Reshaping a minibinder against a Limnohabitans integrase

The binder covers a largely helical surface on an integrase from an unclassified Limnohabitans. A hydrophobic patch of leucine, valine, phenylalanine and alanine lies there beside a polar region rich in arginine, lysine and histidine.

The target, possibly one domain of the full protein: MAAAKSLTPAELQRVLAYIDTQAYAQRNRAMLMMTVAAGLRVSEVAGLTLGDVLDSTGAVRSEVFLASHRVKHGHARTIFINSRLQQELATFIATRTHLDPSFPLFASHRGPRRHFSPNTLAQHFYWLYRKAGVSGASSHSGRKTFLTSLASQGISVFVLAKLAGHKDIKTTMRYVTTSDDMLRKAVELV

The starting minibinder, 85 residues long: SENEGLSPKQIDVAREFARRLAERDPRLEAEYREKERELARFLAAGNEEGARIVGSEFVVFIIDPSDEDDDDSELAELLEALARV

In silico complex, binder last:
Amino acid sequence: MAAAKSLTPAELQRVLAYIDTQAYAQRNRAMLMMTVAAGLRVSEVAGLTLGDVLDSTGAVRSEVFLASHRVKHGHARTIFINSRLQQELATFIATRTHLDPSFPLFASHRGPRRHFSPNTLAQHFYWLYRKAGVSGASSHSGRKTFLTSLASQGISVFVLAKLAGHKDIKTTMRYVTTSDDMLRKAVELV
Amino acid sequence: SENEGLSPKQIDVAREFARRLAERDPRLEAEYREKERELARFLAAGNEEGARIVGSEFVVFIIDPSDEDDDDSELAELLEALARV
Repeated sequence: MAAAKSLTPAELQRVLAYIDTQAYAQRNRAMLMMTVAAGLRVSEVAGLTLGDVLDSTGAVRSEVFLASHRVKHGHARTIFINSRLQQELATFIATRTHLDPSFPLFASHRGPRRHFSPNTLAQHFYWLYRKAGVSGASSHSGRKTFLTSLASQGISVFVLAKLAGHKDIKTTMRYVTTSDDMLRKAVELV
Repeated sequence: SENEGLSPKQIDVAREFARRLAERDPRLEAEYREKERELARFLAAGNEEGARIVGSEFVVFIIDPSDEDDDDSELAELLEALARV
């Protein structure tokens, strides 16, 4: 089994440029950016609803709570949405005519109430990277890119682990601390 | 300098943990070997910045080793080891 690679900045721009020439460009940009800028797994992206990302005023949230039944290993976590990703989401959502909170954020071509299946969305990313000319990438590459970008900029291992969804990591180190503010600031680096 | 990441000693710690993880899980061995080859190429070329970036990617390898894993046990040991150096 070949492991997913992270995307270089040039490869990310190539993928975005390819998306912009295709149908559903704003949706597909936002789906990609959920992985590369917020670190979501494909199954988590597929399950998002409008209510997850829009507050009661219709503004894009800076934090999205993923309940335990919605994540691979059952550990609920908060996803932090940085300013760049908030803008991408707002741009995409402005193209929608029906904003029922229960509707999928990223609807499949089958209708505004139809989520992608996780498998269909994984295949979407696989073919997206191949058609954009990026070899070695897979559906996990966006999340890898998110974590690698932060690691290369010196974000601590503990903050990276929290952003990746590791919860309640036991450690005896007294200086290893996190807060939501630290996580929120960290994601602004992507 | 824009790289405020791990020290050289901390990178060596991360590499050791990544090696042990790859030895216990054959599905990860190819990724681990590729990262070691990439590091060796940067070191041979004298590319200190590239070496530091790839060194930091060993941490990501441990945190998110593949679509299949989300194991906290190695991470806790890594955090303790990094604090000591």

All structures and binding effects described here are computed, not measured.

At the start, binder V59, V60 and I63 in helix 3 meet target V157, L147 and A161, while L75 and L79 in binder helix 4 extend this cover to target F158 and I169. Binder D64 pairs with target R143, and binder D70 and D72 hydrogen-bond to target H166. Each variant mutates the running best, initially this starting design.

With V59R/D70T, predicted affinity falls. Binder V59 had rested against target V157, and D70 had bonded to target H166. The variant cannot be placed reliably, so its contacts are unknown. A charged arginine plausibly suits the hydrophobic patch poorly, but either mutation could be responsible.

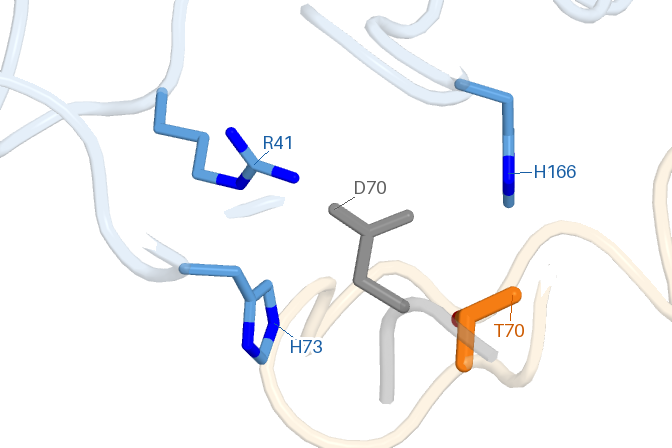
D70T, overlaid on the earlier pose, with the old side chain gray, the new one orange and target R41, H73 and H166 blue. Throughout, dashed lines are the polar contacts of just the one model drawn; the text goes by what most predictions agree on, which may be fewer bonds.

E2I/D64M scores far above the starting design and becomes the running best. Binder E2 had no stable contact, whereas isoleucine lies against target I155. In helix 3, M64 gives up the aspartate's bonds to target H140 and R143 and leans on target K144. The binder shifts, and its D67 forms salt bridges with target R41 and R143. Added nonpolar contact, with D67 taking over the charge pairing, may explain the pair's gain.

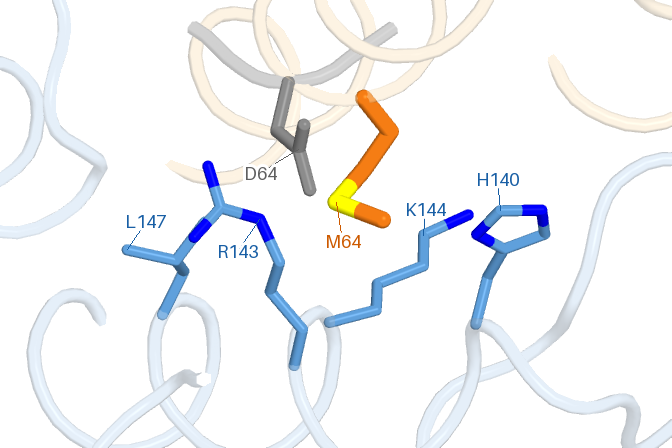
D64M beside target H140, R143, K144 and L147.

S1D/I2M lowers predicted affinity sharply. Binder residue 2 leaves target I155 for A186, and residue 1, previously free, only grazes target G154. The pose moves, and binder D67 loses its salt bridge to target R143. Branched isoleucine may anchor this loop better than flexible methionine, though the new charge could also matter.

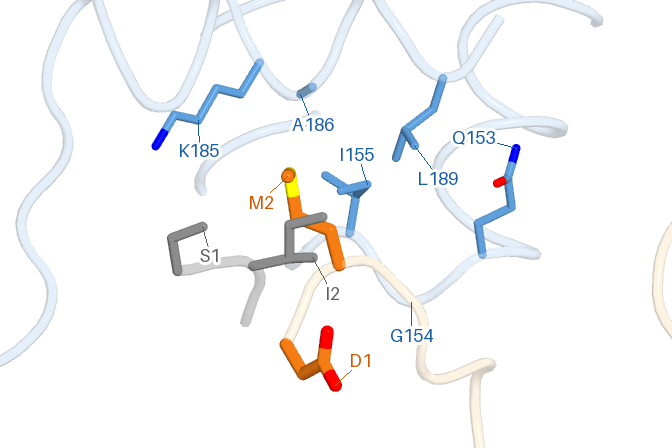
S1D/I2M near target G154, I155, K185 and A186.

I63Y/E68H is predicted to be very harmful. Binder I63 had sat loosely among target L147, A161, A164 and H166, and E68 had lain against target H140. No dependable pose emerges for the variant. Tyrosine may be too bulky for that space, but its effect cannot be separated from the histidine's.

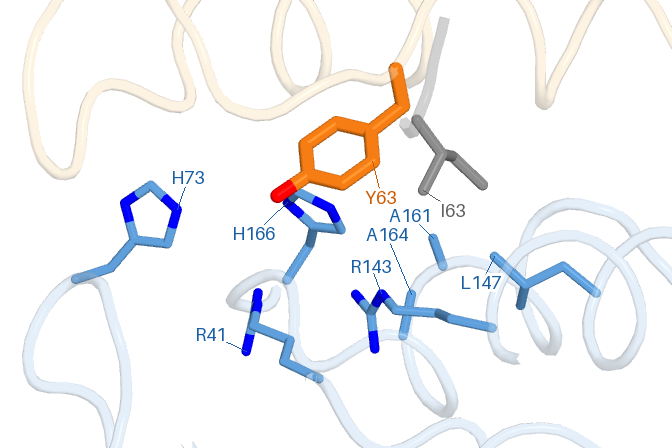
I63Y, overlaid on the earlier pose, among target L147, A161, A164 and H166.

With E68Q/A76T, predicted affinity rises greatly, and both mutations are carried forward. Binder Q68 stays against target H140, adds a hydrogen bond to it, and bonds through its backbone to target K72. In helix 4, A76 had only brushed target I169, whereas threonine hydrogen-bonds to target H166. Binder L79 gains contact with target A161 and H166, although E80 lets go of target T171. Neutral polar side chains seem to suit these histidines, which can donate or accept hydrogen bonds.

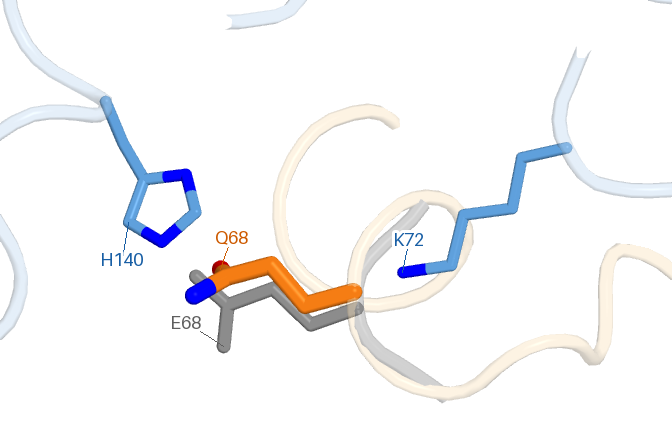
E68Q with target K72 and H140.

E4Q/L21V scores below the running best. Binder residue 4, in the N-terminal loop, goes from skimming target G154 and S156 to skimming only G154, and residue 21 in helix 1 has no lasting contact either way. Binder S56 leaves target A151 while contacts form with target S152 and G154, an exchange that does not clearly explain the drop.

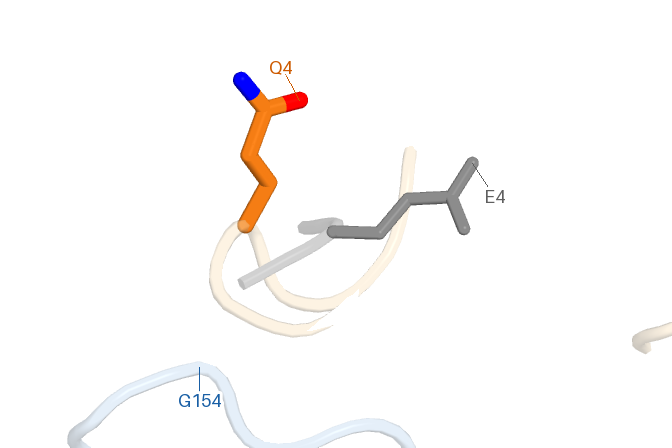
E4Q near target G154, with the old binder overlaid on the new pose.

E4Q/E49R is predicted to be harmful. Binder Q4 now makes a backbone hydrogen bond with target G154, while residue 49 in helix 3 engages the target neither before nor after. Binder S56 again loses target A151, a possible cost shared with the previous variant. An extra hydrogen bond evidently does not guarantee a gain.

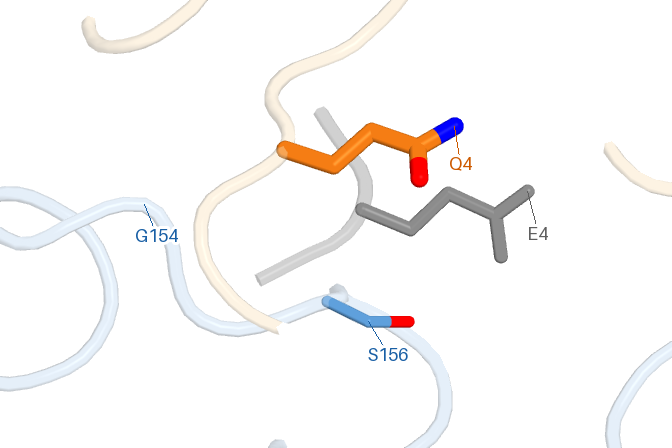
E4Q beside target G154 and S156.

E4Q/P65A raises predicted affinity and becomes the running best. The contacts do not show why: binder residue 4 still skims target G154 and S156, and residue 65 has no stable target partner. Alanine favors a helix far more than proline does, so it may steady helix 3. That would fit the losses seen when E4Q has other partners, but P65A is not tested alone.

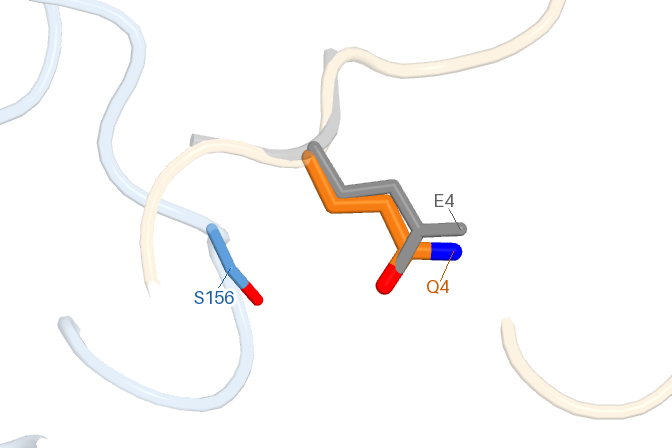
E4Q next to target S156.

E57L/D70G leaves predicted affinity about the same, so the running best stands. Binder L57 settles against target T148, which the glutamate barely reached. Glycine at loop position 70 gives up contact with target K72, and the backbone bond from binder D67 moves from target K72 to H73. The changes may cancel, or each may matter little.

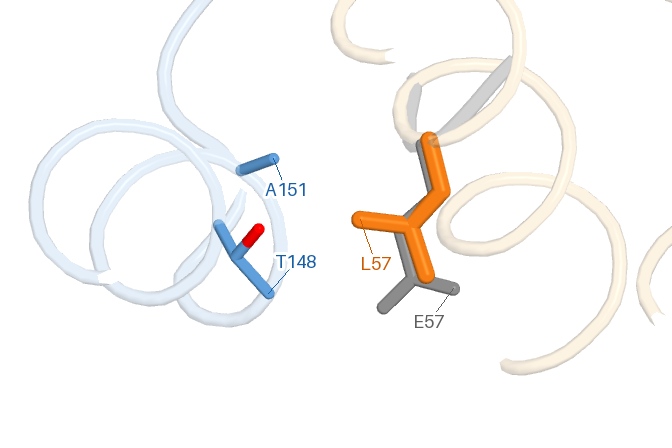
E57L with target T148 and A151.

Predicted affinity falls with S1Q/L75H. Binder residue 1 loses a faint contact with target M182. H75 keeps the leucine's contact with target H166 and adds a hydrogen bond, but binder T76 loses its own bond to that histidine, and D72 no longer rests against it. The new bond may simply displace a better arrangement.

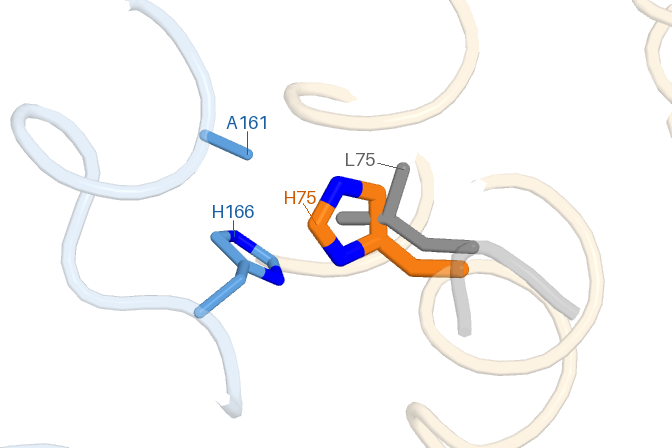
L75H beside target A161 and H166.

N3Y/S66A is predicted to be harmless, but brings no gain and is not kept. In the binder's N-terminal loop, tyrosine lies against target G154 and I155, which asparagine only brushed. Binder residue 66 stays at the fringe of target H73.

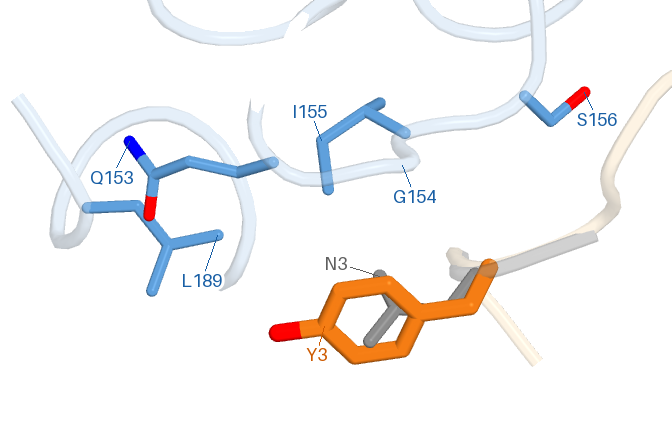
N3Y near target Q153, G154 and I155.

N3Y/E49R scores level with the running best. The tyrosine covers target G154 and I155 and also reaches L189, while binder R49 comes just within reach of target S152. The broader contact earns no predicted advantage.

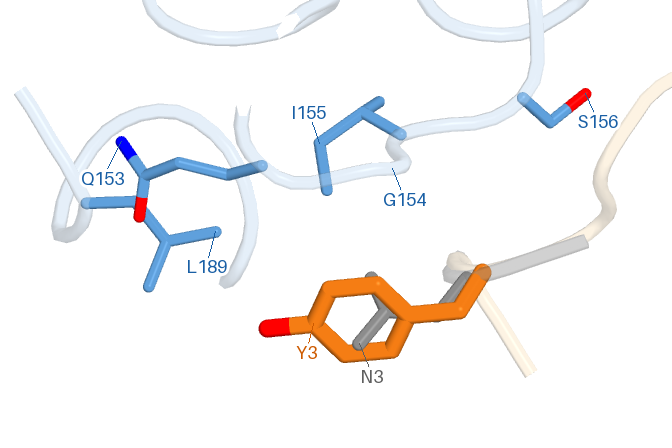
N3Y with target G154, I155 and L189.

With N3Y/R27S, predicted affinity is essentially unchanged. The tyrosine makes the same contacts, and binder residue 27 in helix 2 trades packing against target M1 for a hydrogen bond to its backbone. The long arginine appears replaceable in this setting.

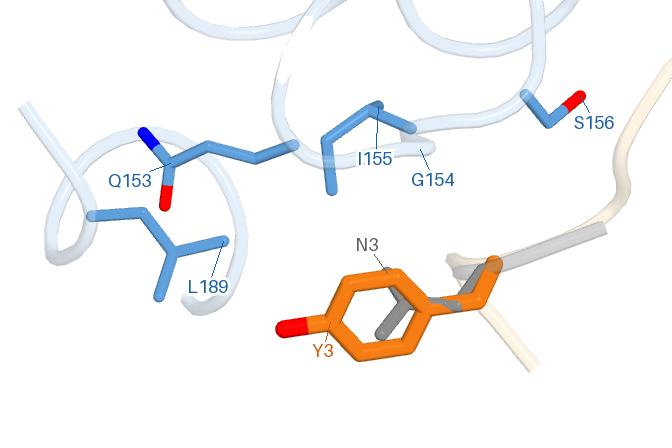
N3Y alongside target Q153 through S156 and L189.

N3Y/D70G is predicted to be neutral. Binder Y3 again meets target G154, I155 and L189, while G70 loses the aspartate's contact with target K72. Glycine is now tolerated here with two different partners, suggesting that the running best depends little on this side chain.

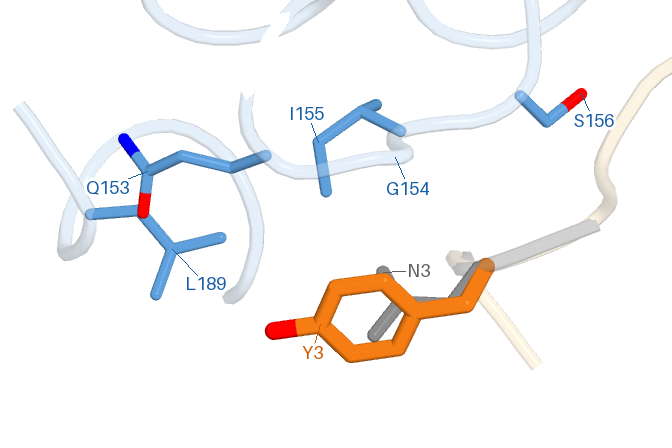
N3Y beside target G154, I155, S156 and L189.

N3Y/K9E scores about the same as the running best, which stays in place. Binder residue 9 in helix 1 has no persistent target contact with either charge, and the tyrosine packs as before. Such consistent results across partners suggest that its extra contact adds little.

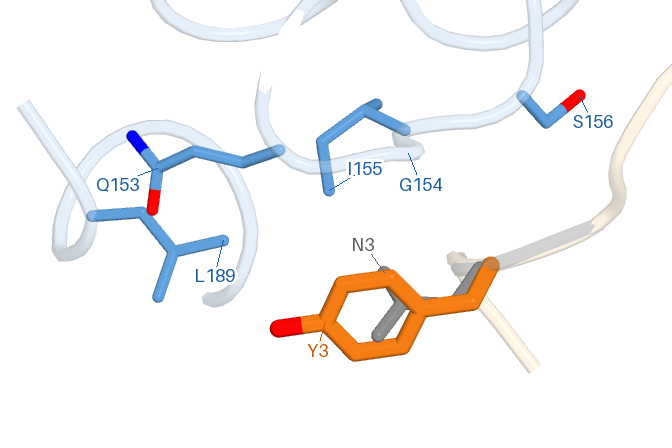
N3Y and the neighboring target residues G154, I155 and L189.

The best design overall carries E2I/E4Q/D64M/P65A/E68Q/A76T. It scores far above the start, and its interface is modelled with confidence.

Its sequence: SINQGLSPKQIDVAREFARRLAERDPRLEAEYREKERELARFLAAGNEEGARIVGSEFVVFIIMASDQDDDDSELTELLEALARV

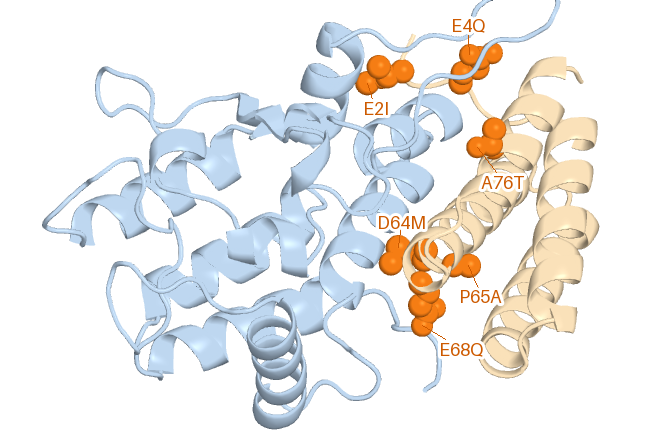
The final complex, with the target pale blue, the binder pale orange and side chains that differ from the start as orange spheres.

Against this target, the predictions favor a hydrophobic center, with binder V59, V60, I63, L79 and A83 covering target L147, V157, F158, A161 and I169. They also favor isoleucine at binder position 2, against target I155, M182, K185 and A186, together with methionine at 64 along target K144. Acidic side chains serve at binder 31 and 67, pairing with target K144 and with R41 and R143, respectively. Near the target's histidines, the preferred combination is neutral and polar: binder T76 bonds to target H166, with L75 packed alongside, and Q68 accompanies it, although its bond to target H140 is not a clear feature of the final model. Alanine at 65, paired with glutamine at 4, may support helix 3.

The predictions argue against variants that put a charge at binder 59, a large ring at 63, histidine at 68 or 75, or aspartate and methionine at 1 and 2, bearing in mind that each mutation is judged as part of a pair. Extra packing at binder 3 or 57 brings no evident benefit, and a new hydrogen bond is best weighed against the contacts it displaces.